# Redesigning a nanobody against a bacterial DUF4262 domain-containing protein

The surface covered by the binder is a patch of helix and neighbouring loops on a bacterial DUF4262 domain-containing protein, where nonpolar side chains lie beside acidic and amide ones. The binder is a nanobody with three recognition loops, CDR1, CDR2 and CDR3. All structures and binding outcomes here are computed predictions, not measurements.

Target sequence: METNERIVSRKIREDLRRYGWTVLSTVYHNVAFIHTLGLHWSYQHPDFEVLGLPEALGTALLNELAQRVKNGQRVRSGDLLEDVAEDVALWVTANPLDPEGTPLLNGRLRIIWPDNDGRYPWDADCEPCSRTQLLFPDSTMPNREELEAQALSQFALPT

Starting nanobody: QVQLQESGGGLVQSGGSLRLSCAASRNIGSFFSMGWYRQAPGNQRELVASISFTGRTKYVDSVKGRFTISRDIAENTVYLQMNSLNPEDTAVYYCKGRGSLDIRTEDYWGKGTQVTVSS

Structure prediction before any mutation:
Amino acid sequence: METNERIVSRKIREDLRRYGWTVLSTVYHNVAFIHTLGLHWSYQHPDFEVLGLPEALGTALLNELAQRVKNGQRVRSGDLLEDVAEDVALWVTANPLDPEGTPLLNGRLRIIWPDNDGRYPWDADCEPCSRTQLLFPDSTMPNREELEAQALSQFALPT
Amino acid sequence: QVQLQESGGGLVQSGGSLRLSCAASRNIGSFFSMGWYRQAPGNQRELVASISFTGRTKYVDSVKGRFTISRDIAENTVYLQMNSLNPEDTAVYYCKGRGSLDIRTEDYWGKGTQVTVSS
């Protein structure tokens, strides 16, 4: 009987050969965690990640972004993507801080999505479902100042 | 391939209400947005209402306050509740979904359902 590890390895190899990337899903701090693999090797571009979305939606989102990269678009920390979903602006950032304030230096770009009122996790009154994407669902929820500092620290001050 | 099937259209008197349904053959939870468009004879198709994956809604001005878009992800269905209908709302109403069920993002359209509002 084929093991789950072998099935996943075949998916990775086939996707990388066919498309230049694959999308993988797991759980991280009790939150769905979805990321690409292979964009760095295939297109000299950071891989993407997104937290807190259902697997099917997150996979579709990251495939769309990876297709844009394959087609020559460059996405950078600090970008605001307004043309992926109608009336939704997606914030792009280099990895946010963990609960201890340490940067998650995994080399991926995190996609931050707003709640249904257009509020991001660092905004007051952002709905809990959107705030779970910040990696603190089971220990502490950072206060507004910490969230704002985390977002701002993703951008170099001289730029 | 995604199939979108509208239902709930028909003939209604001015001031009446209708509820349109759009059943999808596959999981709409992977769609970035879904919406309703309409086209009257001799006119271009226009957006009526849309709902994003975050739940954020958008309406054309002429239907604000009268129409409500909603979705039920578990039932793979999008709805358009249409209240206070007037003859200018007469059109074929089309369901649209934008998303990716494989590698490419695409627009998916239903075949349309007729709404006729008599004076």

Residues are numbered sequentially along each chain, without an antibody numbering scheme. Mutations are always in the binder. Each variant is built from, and compared with, the best design so far, called the working design.

1. With F32R + S50Y, the predicted complex seems far more loosely bound. F32 in CDR1 originally lies against target L57, A60, L61, E64, V84 and A85, while S50 in CDR2 grazes target E86. The variant has no reliable placement, so its contacts are unknown. A charge in this mostly nonpolar site is plausibly costly, although the bulky tyrosine could also interfere.

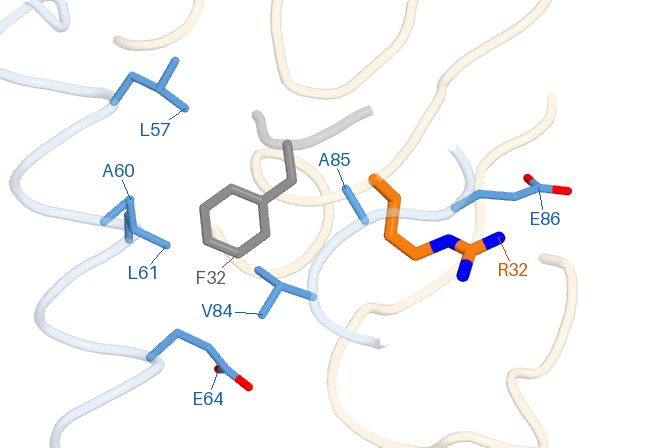
F32R beside target L57, A60, L61, E64 and V84, with the old side chain gray, the new one orange and target residues blue. These views use one predicted model apiece and draw its polar contacts as dashes; the text counts only contacts that most of the models share.

2. When S52T + F53Y is applied, contact with the target is predicted to weaken sharply. In CDR2, S52 only brushes the target, but F53 nestles among target L57, A85, V88 and W113. No dependable complex emerges. The tyrosine hydroxyl may lack room or a hydrogen-bond partner in this greasy pocket.

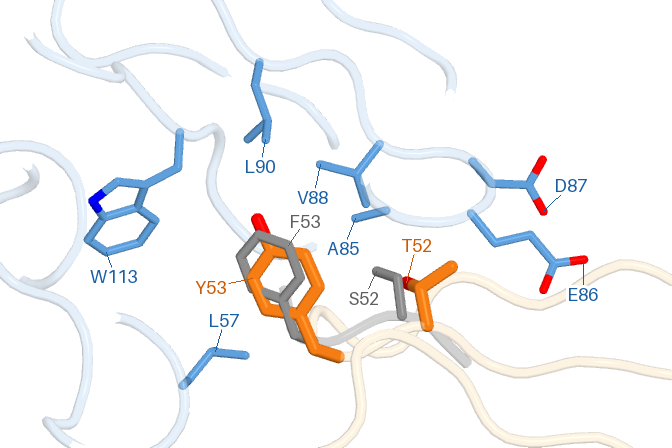
F53Y and S52T near target L57, A85, E86, V88 and W113.

3. Set against the working design, S30M + R98G + I103H is expected to bind much more weakly. S30 in CDR1 had rested on target A56. In CDR3, R98 had skimmed target V84, and I103 had covered target Y19, W21 and N63. With the variant's position uncertain, the loss cannot be assigned to any one change.

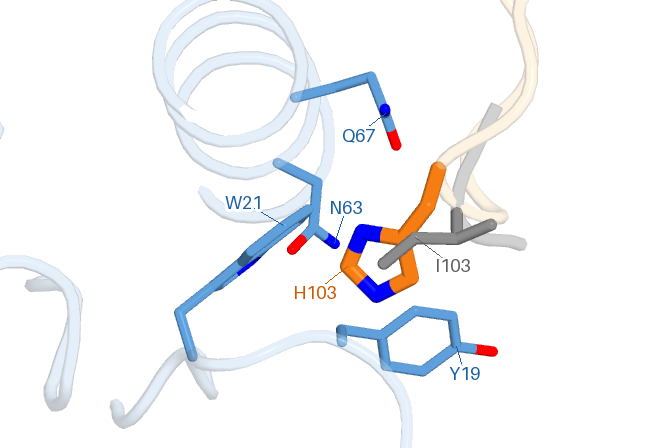
I103H near target Y19, W21 and N63.

4. With F53Y + I103L installed, the nanobody is predicted to be a greatly inferior binder. Again it finds no convincing position. Leucine preserves the nonpolar character of residue 103 but alters its branching. F53Y recurs from variant 2, which adds to the suspicion that its pocket resists a hydroxyl, without isolating that effect.

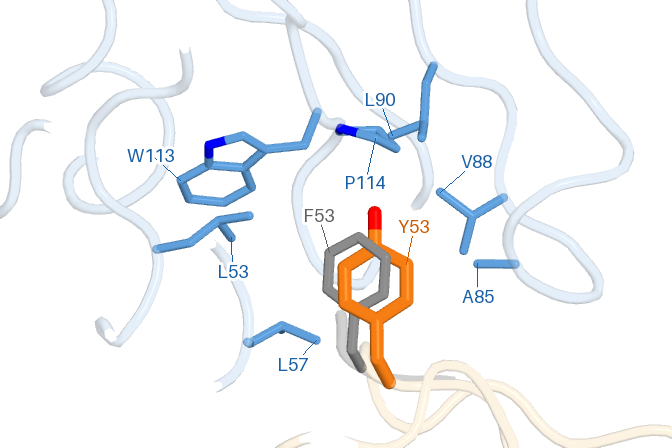
F53Y among target L53, L57, A85, V88 and W113.

5. In the presence of I103N + R104I, predicted binding appears enhanced. N103 keeps the isoleucine's contacts and adds a hydrogen bond to the backbone of target W21. Its CDR3 neighbour, with no stable contact as arginine, now leans on target Y19. Nearby, binder S100 gains a hydrogen bond to target N63. An amide for an exposed backbone group and a hydrocarbon for an aromatic ring are both plausible gains. This becomes the working design.

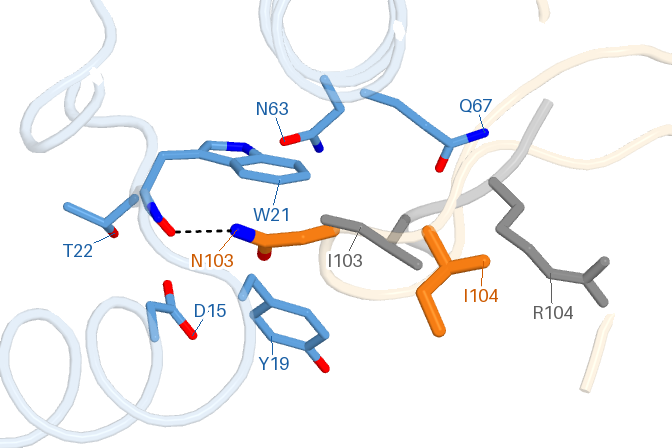
I103N and R104I beside target Y19, W21 and N63.

6. With G29T + F32N + N103V, the modelled complex seems much less tightly bound, and its arrangement is unresolved. Valine cannot make the side-chain hydrogen bond that N103 offers to target W21, and asparagine is a small, polar substitute for F32. Either could matter, as could the lost flexibility of G29, which had grazed target L57 from CDR1.

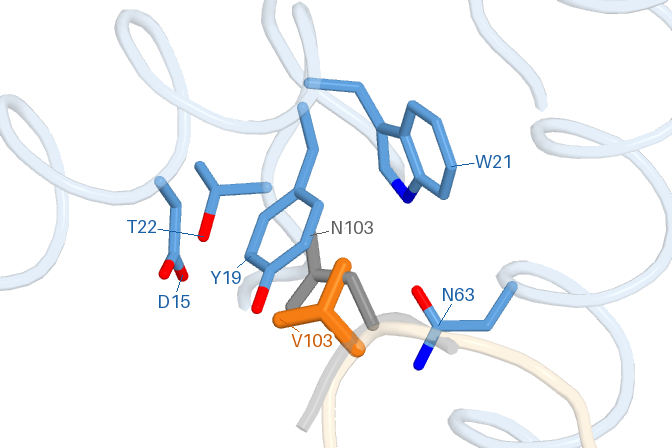
N103V near target Y19, W21 and N63.

7. When F32M + I104P + T105V is applied, predicted binding weakens greatly. M32 retains most of the phenylalanine's contacts but loses target A85. In CDR3, V105 gives up the threonine's hydrogen bonds to target E64 and Q67, and P104 only brushes target Y19. Binder N103 also loses its bond to the target W21 backbone, despite finding other partners, which suggests that proline distorts the loop.

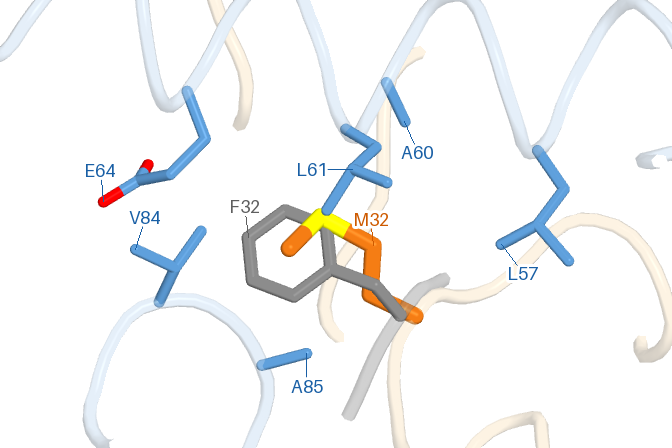
F32M against target A60, L61, E64 and V84.

8. Compared with the working design, S100T + T105A is predicted to bind far more weakly. In CDR3, T100 still touches target A60 and N63 but lacks the serine's hydrogen bond to N63. A105 loses the bond to the backbone of target E64, and binder D102 loses its backbone bond to target N63. The added methyl group at 100 and the smaller side chain at 105 may together unsettle the loop's fit against the helix.

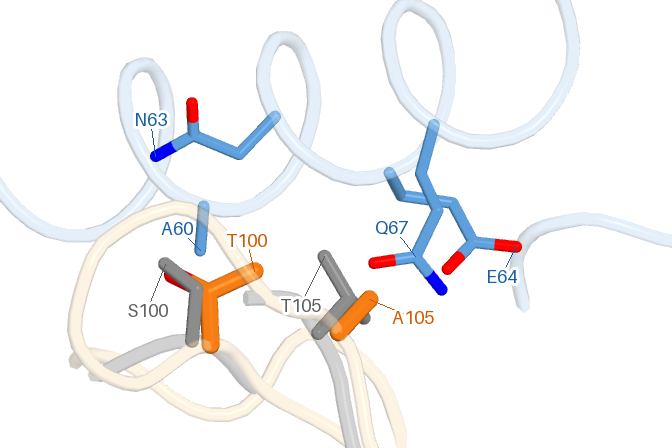
T105A and S100T beside target A60, N63, E64 and Q67.

9. With S50I + F53M + N103D installed, the nanobody is expected to prove a much poorer binder. No trustworthy complex is obtained. Isoleucine adds bulk beside target E86, and methionine removes the ring from the pocket at target W113. Aspartate resembles asparagine in shape but cannot donate a side-chain hydrogen bond, so it may suit the target W21 backbone poorly.

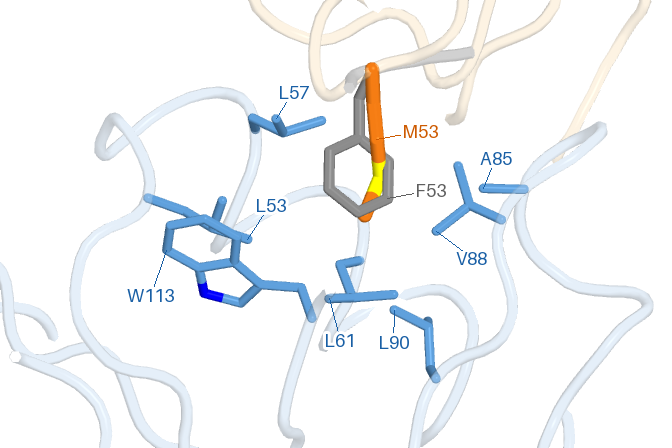
F53M among target L53, L57, A85, V88 and W113.

10. In the presence of G29D + T105V, binding appears enhanced in the prediction. D29 lightly touches target A56, T59, A60 and N63. V105 gives up the hydrogen bond to the target E64 backbone, but lies against target N63 and E64 and keeps its own backbone bond to target Q67. The threonine hydroxyl therefore seems dispensable, and the loss in variant 7 probably involved its other mutations. The contacts do not clearly explain the gain. Both mutations are carried forward.

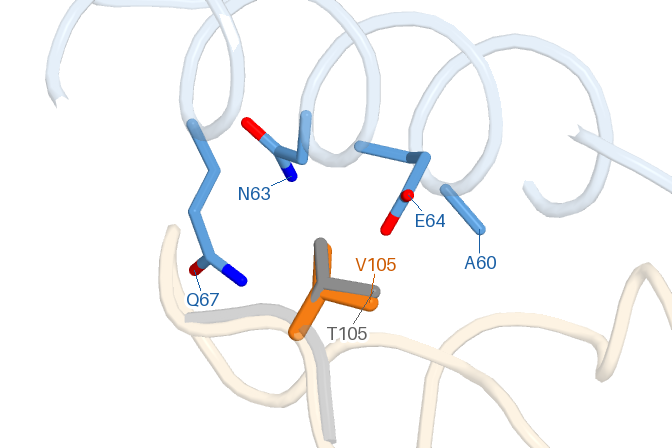
T105V beside target N63, E64 and Q67.

11. With F32W + R56P + I104V, the computed complex seems far more loosely bound. W32 reaches target A85 but leaves target L61, and the shorter V104 only skims target Y19. In CDR2, proline removes the hydrogen bonds that R56 made with target D87 and N116, since it has neither a polar side chain nor a backbone NH. Several parts of the interface suffer together, so the cost cannot be apportioned.

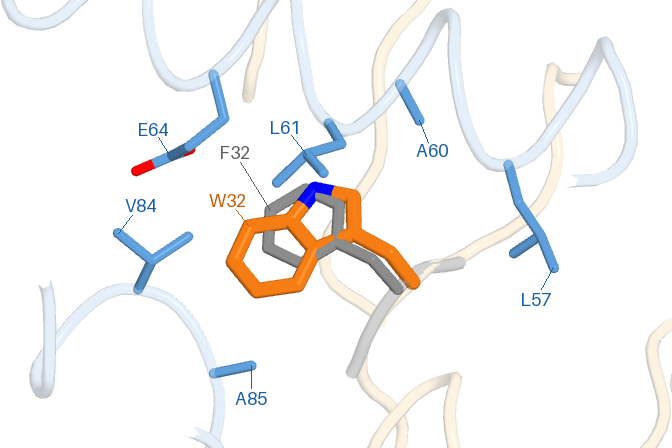
F32W near target A60, L61, E64, V84 and A85.

12. When F31L + S50N + F53I is applied, contact with the target is predicted to weaken. Residue 31 in CDR1 grazes target L57 before and after, and N50 settles against target E86. I53 keeps target L57 and L61 but loses L53, A85, V88 and W113, apparently too short to fill the pocket. A new salt bridge from binder K58 to target D87 does not rescue the variant.

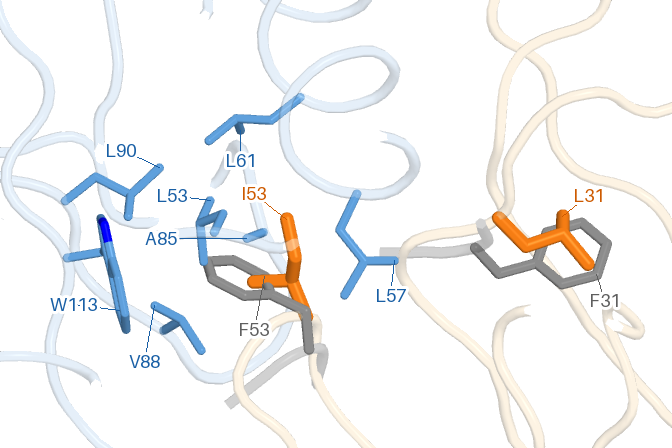
F53I and F31L near target L53, L57, L61, V88 and W113.

13. Relative to the working design, G55N + T57H + R98H is expected to bind much more weakly. Its placement is unreliable. G55 and T57 in CDR2 had only brushed target N116 and D87, respectively, whereas R98 had formed a salt bridge with target E64. Histidine, shorter and mostly neutral, is unlikely to keep that bridge, but the CDR2 changes may instead disturb their loop.

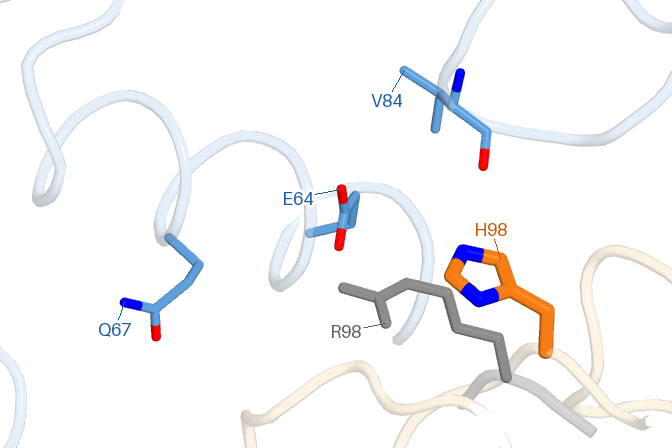
R98H near target E64, Q67 and V84.

14. With F31Y + S52E + F53Y installed, the nanobody is predicted to be a far inferior binder. As with the earlier F53Y variants, no credible complex forms. Besides putting a hydroxyl into the nonpolar pocket, this variant brings a negative charge to position 52, near target E86, where repulsion is plausible. F31 had little contact to lose.

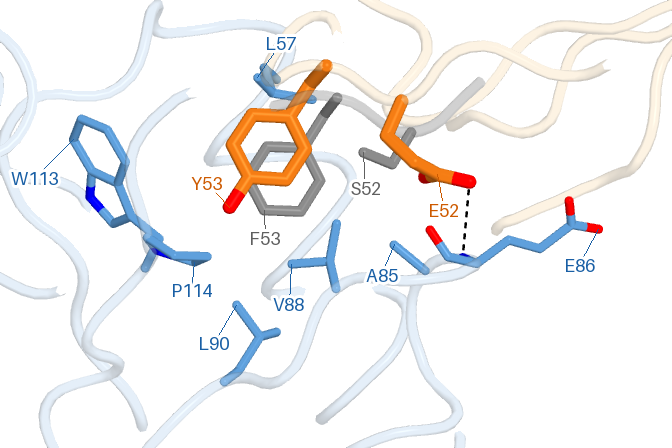
F53Y and S52E near target L57, E86, V88 and W113.

15. In the presence of S50A + R98K, predicted binding appears essentially unaffected. A50 sits against target E86, and binder S33 gains a hydrogen bond to that glutamate. K98 keeps its positive charge but loses the salt bridge to target E64. Either the bridge contributes little or the gains elsewhere offset it. The working design is retained.

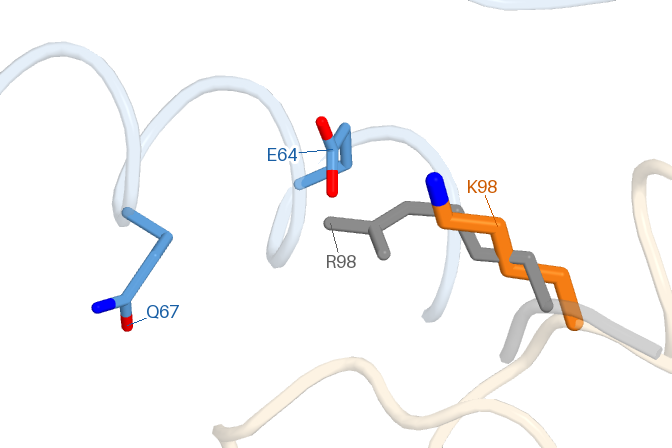
R98K near target E64 and Q67.

16. With F32I + S50A + L101Q, the predicted complex seems more tightly bound. I32 preserves the contacts with target A60, L61, E64 and V84, so this site evidently does not require a ring. A50 again meets target E86, and binder S52 now rests on target A85. Residue 101 in CDR3 has no lasting target contact in either form. A compact, branched side chain at 32 may fit more snugly, although its effect is not isolated. All three mutations enter the working design.

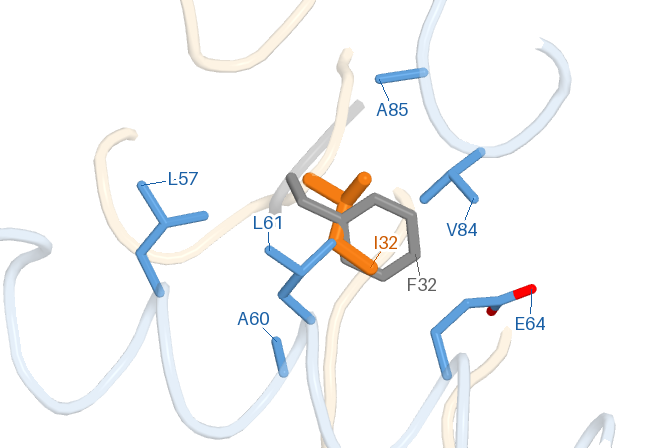
F32I against target A60, L61, E64 and V84.

17. When S52K + R98K + S100N is applied, contact with the target should weaken, according to the prediction. K52 forms a salt bridge and a hydrogen bond with target E86, and N100 preserves the serine's contacts. However, K98 abandons target E64 for V84 and E86, while binder I32 loses target E64 and V84. The new charge pairing may come at the expense of nonpolar packing.

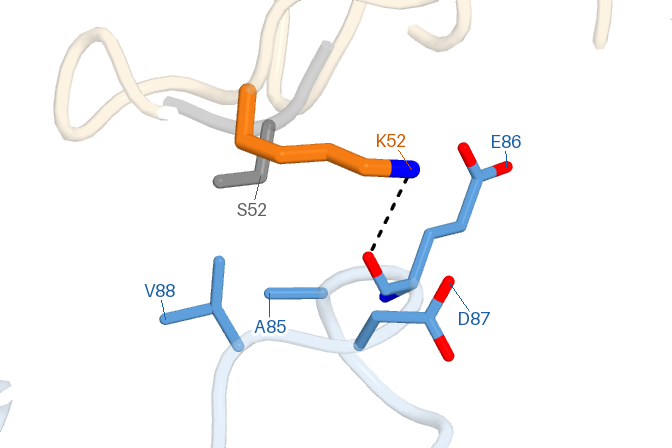
S52K beside target A85, E86 and V88.

18. Against the working design, F53M + G55L is predicted to bind more weakly. M53 touches target L53, L57, L61 and A85 but loses V88 and W113, while L55, like the glycine, only grazes target N116. Binder I32 also slips off target V84. A flexible chain seems unable to span the pocket as the ring does, though replacing glycine may also strain CDR2. The working design stands.

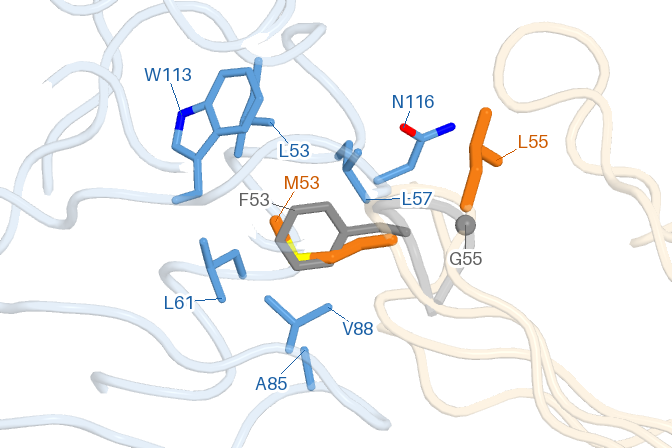
F53M and G55L near target L53, L57, V88, W113 and N116.

The best design overall is variant 16, which carries G29D + F32I + S50A + L101Q + I103N + R104I + T105V. It is predicted to bind far better than the starting nanobody, and its interface is modelled with confidence.

Final nanobody: QVQLQESGGGLVQSGGSLRLSCAASRNIDSFISMGWYRQAPGNQRELVAAISFTGRTKYVDSVKGRFTISRDIAENTVYLQMNSLNPEDTAVYYCKGRGSQDNIVEDYWGKGTQVTVSS

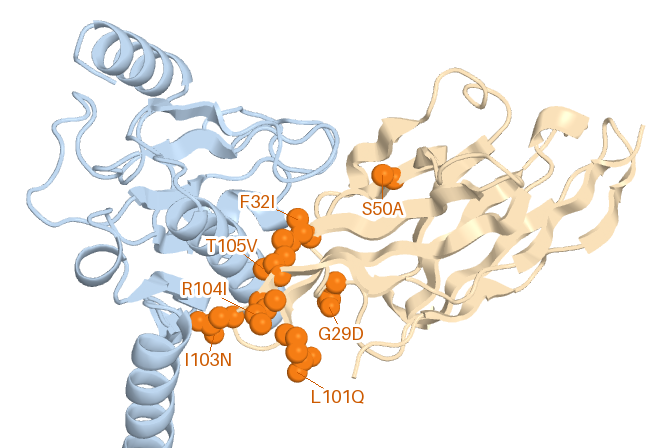
The final complex, with the target pale blue, the binder pale orange and the side chains that differ from the start as orange spheres.

For this target, the predictions favor two nonpolar anchors. Binder F53 fills the pocket of target L53, L57, A85, V88 and W113, and every variant with tyrosine, methionine or isoleucine there fares worse. At binder position 32, isoleucine or phenylalanine covers target A60, L61, E64 and V84.

Around these anchors, the predictions favor well-placed polar groups. Binder R56 pairs with target D87, and R98 with target E64, although lysine at 98 is tolerated in one variant. Binder S33 hydrogen-bonds to target E86, beside small residues at 50 and 52. In CDR3, S100 bonds to target N63 and N103 to the target W21 backbone, while nonpolar I104 and V105 rest on target Y19 and the helix at N63 and E64, respectively.

The changes to avoid are replacing F53 or N103, putting arginine, asparagine, methionine or tryptophan at 32, adding a charge at 52, and introducing proline at 56 or 104. Because every variant combines mutations, these preferences are inferences from predicted outcomes, best supported at position 53.